Biochemist: The site on this NlpC/P60 domain-containing protein from Streptosporangiaceae mixes nonpolar side chains with arginine and lysine. How can a minibinder cover the greasy patches while accommodating the charges beside them?

The target sequence is: MRVRQPAVVSSGRPEVSRAPSGPSRARSAPTRRSGLPSPGQTAVAAALRQVGRPYVWGGGSSAGPTGGGFDCSGLALHAWSRAGAALTHYTGSQFRQGRRVPFSQLRPGDLVFFGGGTGDPTHVGVYVKNGVMVHAPKTGDIVRTTDFAASTYYRSRYRGAVRPTPRTAAS

The starting binder is: MLDEDDLFDEFIDFLFEFLMKAMKDAKDFFKRNKKKKKGTTSSDDDSDSDPDFPGYPRRLYLIVDYYFDYYFKNFLDKSKKKK

Computed backbone of the complex, before any changes:
């Protein structure tokens, strides 16, 4: 039996900036001024609404919690379904379902990824602001906010961020 | 003069401040109850877990949902004041 290993893509690891280089307040393009929140703002609001729901392994759907709660990728899937984007219920797929975003350019709704070493990331959160994400951490926990930019644990596991794109959603 | 992005950011800020306060109040409540009953309970310190989030009331999500609607209505009302 031969162990299959995916080819390691030798792209440079993301540059992890120290805390002072968090996202700055950049002016948005005027076309988003139609009186509606952006897709990312919609997604983050949907995720924050779920704070307090229990972590449920395999939990979450486009319609809301399943089994009363969410896992990490299920929360991200739910949040972006409110913004009109369809994500796969798997963290590794979500890592590829949008544009890569540097840490200094994070916006509300961006997906932030952690863990997995050289493989697929094992954890995902929805970026809120100021280095804070909303996520479903693990069994026995709840959907909650975490200041991942100030956390040694999350900083050391950071894999980068993805902004879901409208390729799979009309908005 | 506030635009839609500034109003939504304000809504998120209010909600975020509420969540931070609710988490702090829940943490203080659990510390008080832990002090009364801690002598027999094993401390479940998971080494791979985020250690900054102790247990919360089962009904926290209902409180969050209520205040989400409250602050979101305020955001909608402000957004509809176009004059």

Structural biologist: All the structures and outcomes here are computed, not measured. The starting binder uses two helices and their connecting loop. Helix 1 lays F8, I12, L15, F16 and L19 across target P37, Q41, L48, V132 and V51. Helix 2 sets F68 against target A45 and R49, with D65 and D69 pairing with that arginine. Each candidate is compared with the parent sequence, the best design up to that point.

Biochemist: What does M23Q/F53W/S79L do?

Structural biologist: It comes out ahead in the prediction and becomes the parent sequence. In helix 1, M23 only grazes target T145, whereas the Q23 amide hydrogen-bonds to its backbone and side chain, and the residue also rests against target R144. The binder repositions, loop residue W53 gives up the contacts F53 has with target I142 and R144, and L79 reaches target G35. The new hydrogen bonds plausibly help, but no substitution is isolated.

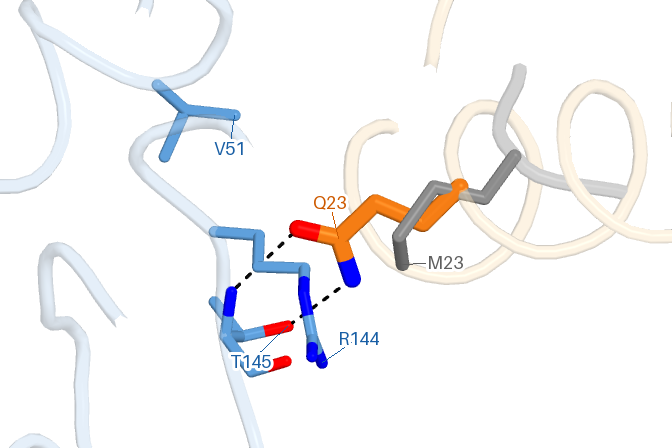
M23Q near target V51, R144 and T145, with the old side chain gray, the new one orange and target residues blue. These views use one predicted model apiece and draw its polar contacts as dashes; some don't hold up in repeat predictions, and the text doesn't count them.

Biochemist: And D3Y/L19K/Q23Y?

Structural biologist: That is a poorer predicted binder, and it has no reliable placement. Binder D3 has no stable contact to lose. K19, however, puts a charge where leucine meets target V51, and Y23 removes the amide that bonds to target T145. Either could be responsible.

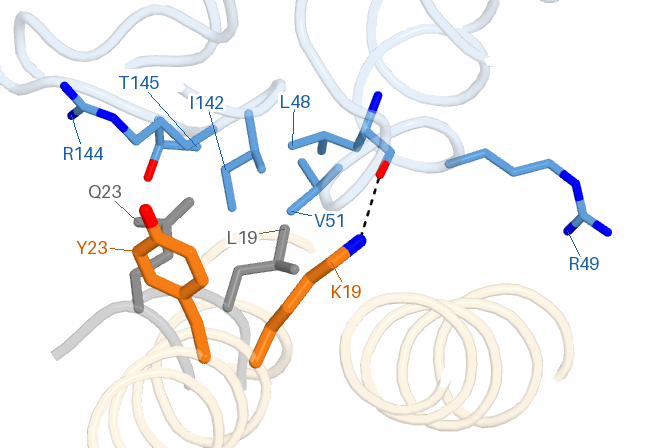
Q23Y and L19K beside target L48, V51, R144 and T145.

Biochemist: How does D3P/D45N/F68W fare?

Structural biologist: It is inferior by the score, and its binding geometry is uncertain. Of these binder residues, only F68 in helix 2 steadily engages the target, at A45 and R49. The larger indole may fit poorly there, though the two loop substitutions could also matter.

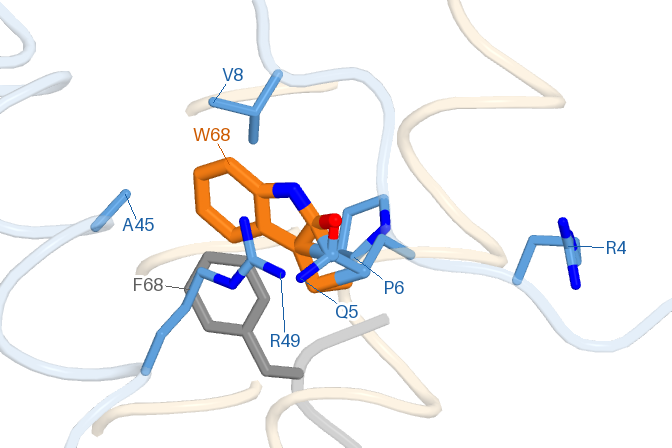
F68W with target A45 and R49.

Biochemist: What about L60F, in helix 2?

Structural biologist: This substitution is predicted to stabilize the complex, and it is carried forward. Leucine meets target G52, while phenylalanine covers V51 too. Glycine leaves backbone exposed, which probably suits a flat ring. The binder also resettles: D9 hydrogen-bonds to target Q41 and F16 reaches target V128, while some contacts of binder F8, I12 and F75 lapse.

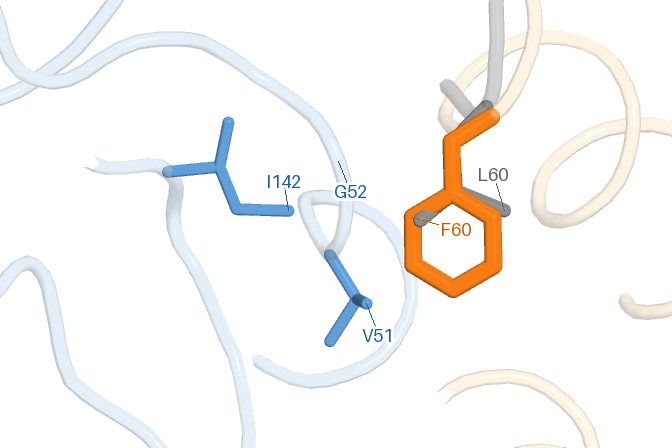
L60F beside target V51, G52 and I142.

Biochemist: Does K27D, in helix 1, make a difference?

Structural biologist: The prediction is essentially level, so the parent sequence stays. Binder K27 has no lasting partner, and D27 forms a salt bridge with target R144 as the binder shifts. The pairing may only repay the cost of stripping water from both charges.

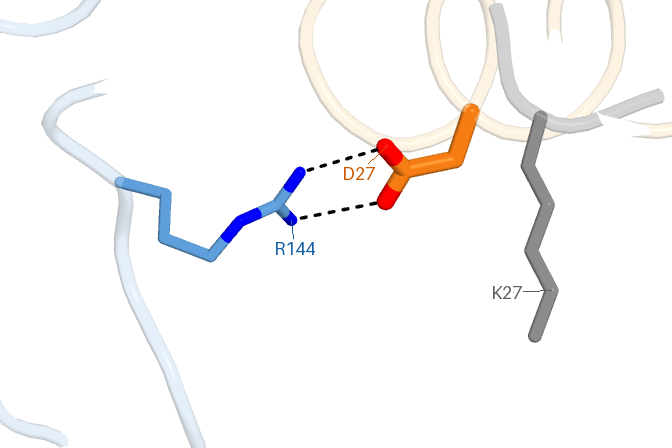
K27D and target R144.

Biochemist: What happens with P51D/D52E/F75Y/K83Q?

Structural biologist: The set is predicted to be advantageous and becomes the parent sequence. In the adjusted pose, binder D51 makes a backbone hydrogen bond to target R144, and the added hydroxyl of Y75 bonds to the backbone of target G35. Neither old residue has a steady contact. Q83 brushes target R33, while E52 loses the salt bridge that D52 has by now formed with target K138. The new hydrogen bonds may outweigh that loss.

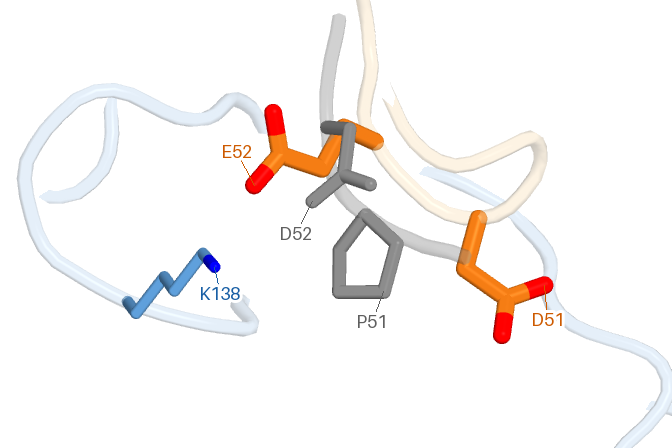
P51D and D52E near target K138, with the old binder overlaid on the new pose.

Biochemist: And D9N/F11Y/Q23E, all in helix 1?

Structural biologist: It falls far behind in the prediction, with no trustworthy pose. In the parent sequence, D9 bonds to target Q41 and F11 just skims target A45. Glutamate at binder position 23 resembles glutamine in shape but cannot donate a side-chain hydrogen bond, which may matter at target T145. The other substitutions could contribute as well.

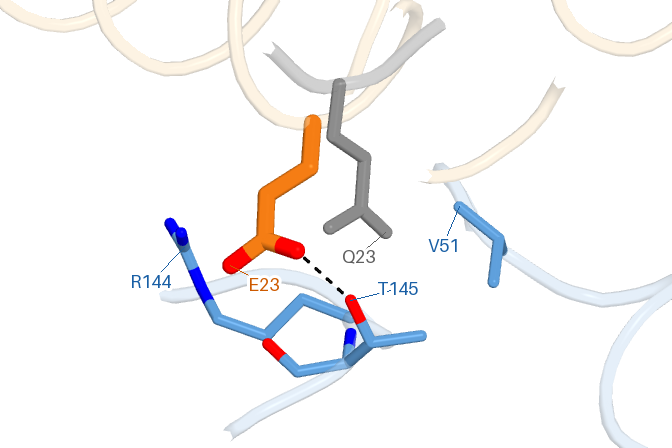
Q23E near target V51, R144 and T145.

Biochemist: What does F68N do?

Structural biologist: It is predicted to be severely damaging, and the binder can no longer be placed with confidence. The F68 ring lies against target A45 and R49, whose long side chain offers a partly nonpolar surface. A short, polar asparagine presumably cannot cover them. Since the tryptophan candidate also trails, fit may matter more than bulk.

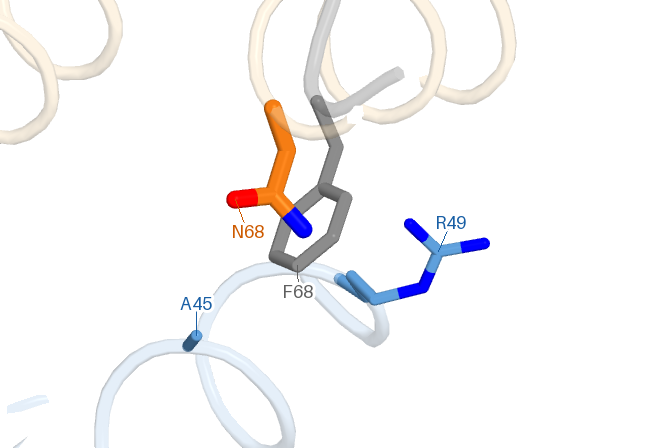
F68N with target A45 and R49.

Biochemist: How about Q23V?

Structural biologist: Valine makes a poorer predicted binder. It loses glutamine's contact with target R144 and the hydrogen bonds to T145, and helix 1 rearranges its other contacts. This isolates binder position 23 and suggests that it needs both reach and hydrogen-bonding ability.

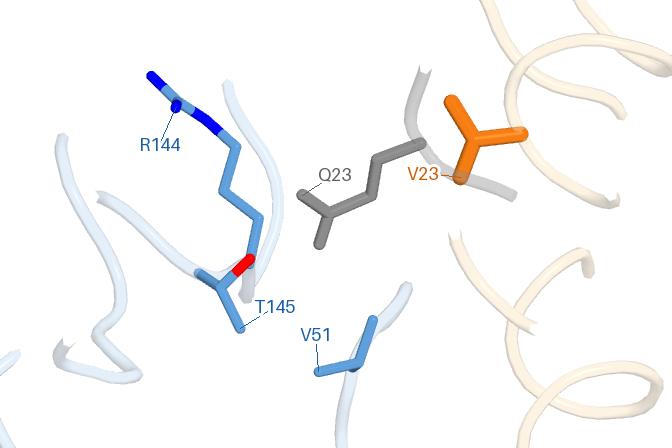
Q23V near target V51, R144 and T145.

Biochemist: Where does D3N/D9P/F16E land?

Structural biologist: Far behind in the prediction, without a dependable binding mode. Binder F16 normally covers target V128, K129 and V132, so glutamate would bring a charge against two valines. Proline at position 9 removes the side chain that bonds to target Q41 and may distort helix 1. Both look likelier causes than the loop substitution D3N.

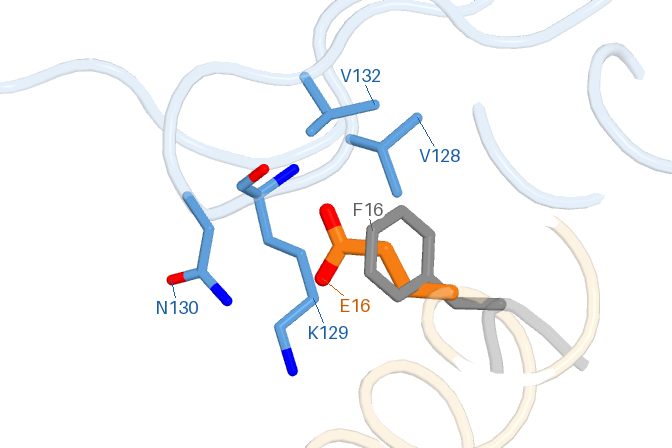
F16E overlaid on the earlier pose, beside target V128, K129 and V132.

Biochemist: And D3H/F16I/E52S/Y61F?

Structural biologist: This candidate is inferior by the score. Binder I16 keeps only target V128 from phenylalanine's contacts. In helix 2, F61 retains target R53 but trades G52 for Q50, while H3 and S52 hold no partner. As the binder moves, I12 leaves target A45 and L19 leaves target L48. Thinner nonpolar coverage may explain the decline, despite a new salt bridge from binder D9 to target K129.

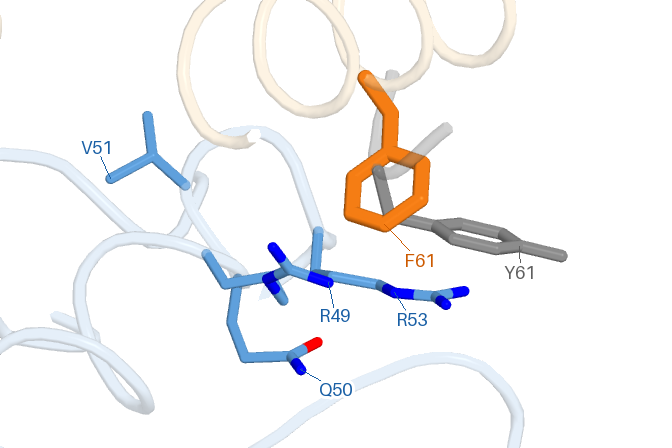
Y61F near target Q50 and R53, with the old binder overlaid on the new pose.

Biochemist: What of I12R/L19M/Y56L?

Structural biologist: It is predicted to destabilize the complex greatly, leaving the pose unresolved. Arginine brings a long, charged chain to where binder I12 meets target A45 and L48, a likely mismatch. But the candidate also alters binder L19, against target L48 and V51, and removes the Y56 ring from target I142.

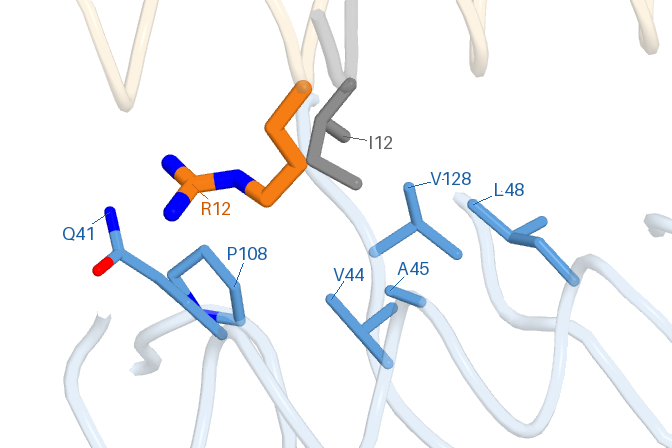
I12R overlaid on the earlier pose, among target V44, A45, L48 and V128.

Biochemist: How does F8H/Y75Q/L79D/K82W compare?

Structural biologist: It is a much poorer predicted binder, with no credible placement. Histidine makes the ring against target P37, Q41 and A45 more polar. Q75 replaces the tyrosine bonded to target G35, and D79 puts a charge near that same loop. Binder K82 has no steady partner. This end of the interface may be weakened in several ways at once.

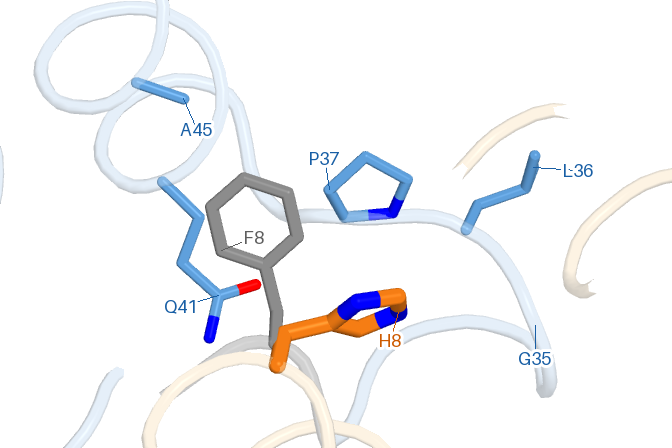
F8H beside target P37, Q41 and A45.

Biochemist: And I12T/F16L/D69E?

Structural biologist: It is superior by the score and takes over as the parent sequence. Binder position 12 moves from target A45 and L48 to V128, and threonine hydrogen-bonds to target K129. L16 keeps target V128 and K129 but releases V132, and E69 preserves the salt bridge with target R49. Binder D5 takes over from D9 at target Q41, while D9 bonds to K129. A small polar residue apparently suits this new seating, though the credit cannot be divided.

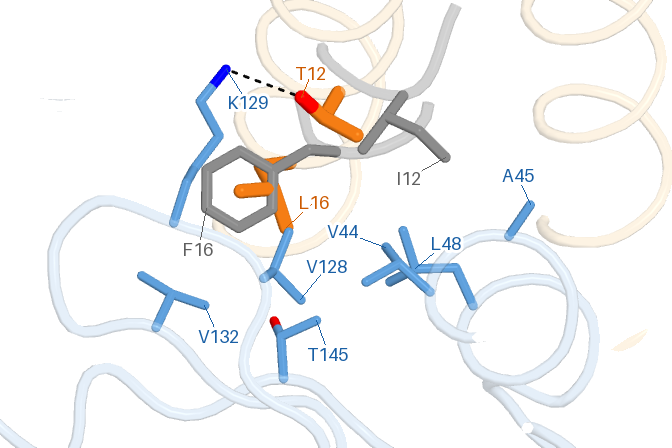
F16L and I12T among target A45, L48, V128, K129 and V132.

Biochemist: What does K27D/K82L give?

Structural biologist: A better predicted binder, so both substitutions are kept. D27 again forms the salt bridge with target R144 that lysine cannot, and with some repositioning binder Y56 hydrogen-bonds to the same arginine. Position 82 has no stable target contact before or after. K27D alone is neutral in an earlier parent sequence, so the gain could reflect the changed background, K82L or both.

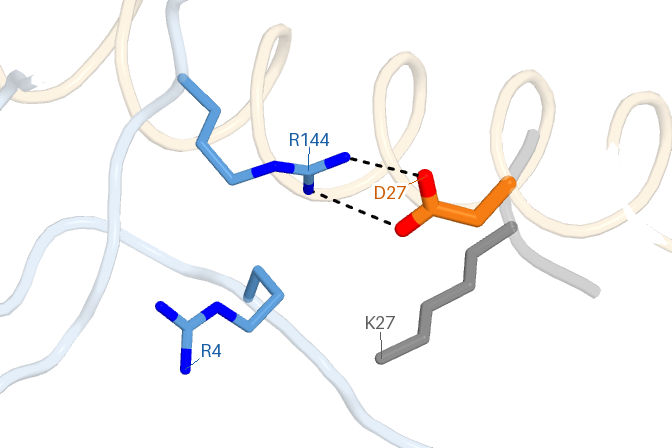
K27D with target R4 and R144.

Biochemist: And D45I, in the connecting loop?

Structural biologist: It is predicted to be tolerated, with no real gain, and is not kept. Neither side chain steadily touches the target. Added contacts from binder E4 to target R32 and from T12 to target K129 bring no evident benefit.

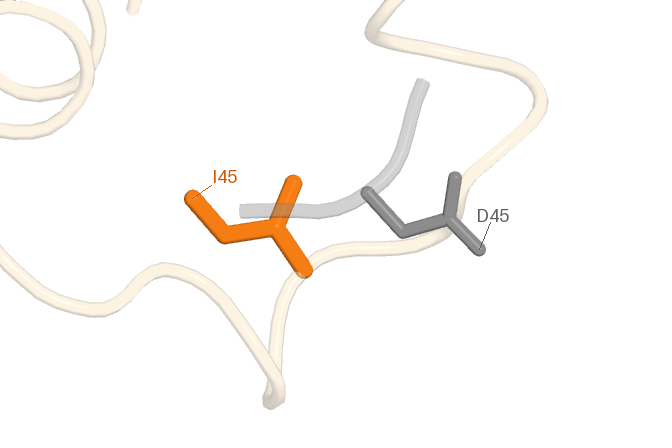
D45I, with the old binder overlaid on the new pose and no target residue close enough to draw.

Biochemist: What happens with E4Y/F8L/D9T/Y56Q?

Structural biologist: The prediction puts it far behind and offers no reliable geometry. Every replaced binder residue has a role. E4 bonds to the backbone of target S34 and G35, F8 fits against target Q41, V44 and P108, D9 pairs with target K129, and Y56 engages target I142 and R144. Losing acids and rings together probably costs too much.

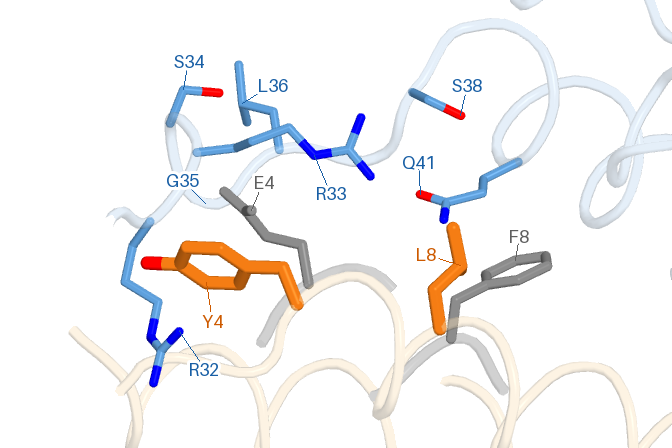
E4Y and F8L overlaid on the earlier pose, near target R33, S34, G35 and Q41.

Biochemist: And D28K/P57A/Y70K?

Structural biologist: It roughly ties in the prediction, so the parent sequence stands. Binder positions 28 and 70 stay out of steady contact, and A57 lightly touches target G52 and I142. Y56 loses its contacts with target I142 and R144 without a clear penalty, which suggests they are dispensable here.

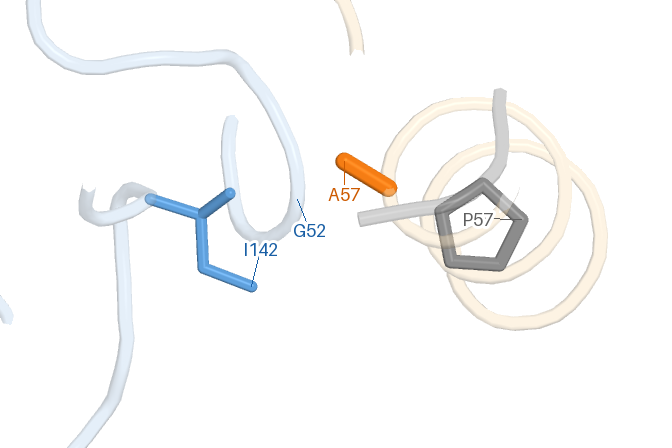
P57A beside target G52 and I142.

Biochemist: Which design is best overall?

Structural biologist: The K27D/K82L candidate, which also carries M23Q/F53W/S79L, L60F, P51D/D52E/F75Y/K83Q and I12T/F16L/D69E. It is a far better predicted binder than the start, with a confidently modelled interface.

Its sequence is: MLDEDDLFDEFTDFLLEFLMKAQKDADDFFKRNKKKKKGTTSSDDDSDSDDEWPGYPRRFYLIVDYYFEYYFKNYLDKLKKLQ

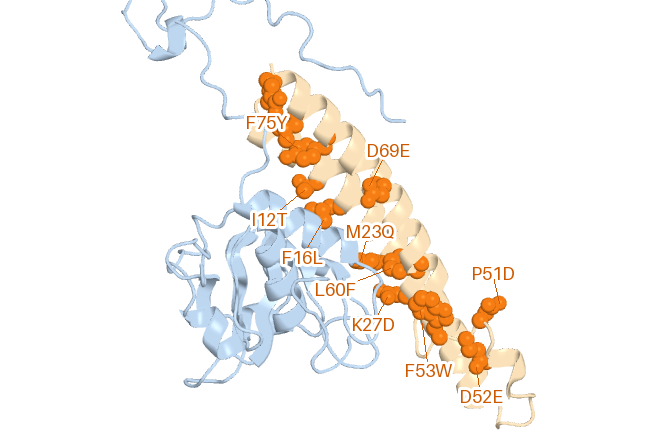
The final complex, with the target pale blue, the binder pale orange and side chains that differ from the start as orange spheres.

Biochemist: So what does this target want from a binder?

Structural biologist: The predictions favor a nonpolar core edged with polar partners. Single substitutions give the clearest support to three binder positions: glutamine at 23 for target T145, phenylalanine at 60 near target G52, and phenylalanine at 68 over target A45 and R49.

With less direct evidence, they favor binder F8 near target V44, leucines at 15, 16 and 19 over target L48, V128 and V51, and a small hydrogen-bonding residue at 12. Around the edge, binder D9 and D13 pair with target K129, D65 and E69 with target R49, and D27 with target R144, though an added salt bridge does not guarantee a gain.

They disfavor shrinking F68 to a polar residue or replacing the amide at 23. Judging from combined substitutions, it also seems best to avoid charges at binder positions 12, 16 and 19, and proline within helix 1.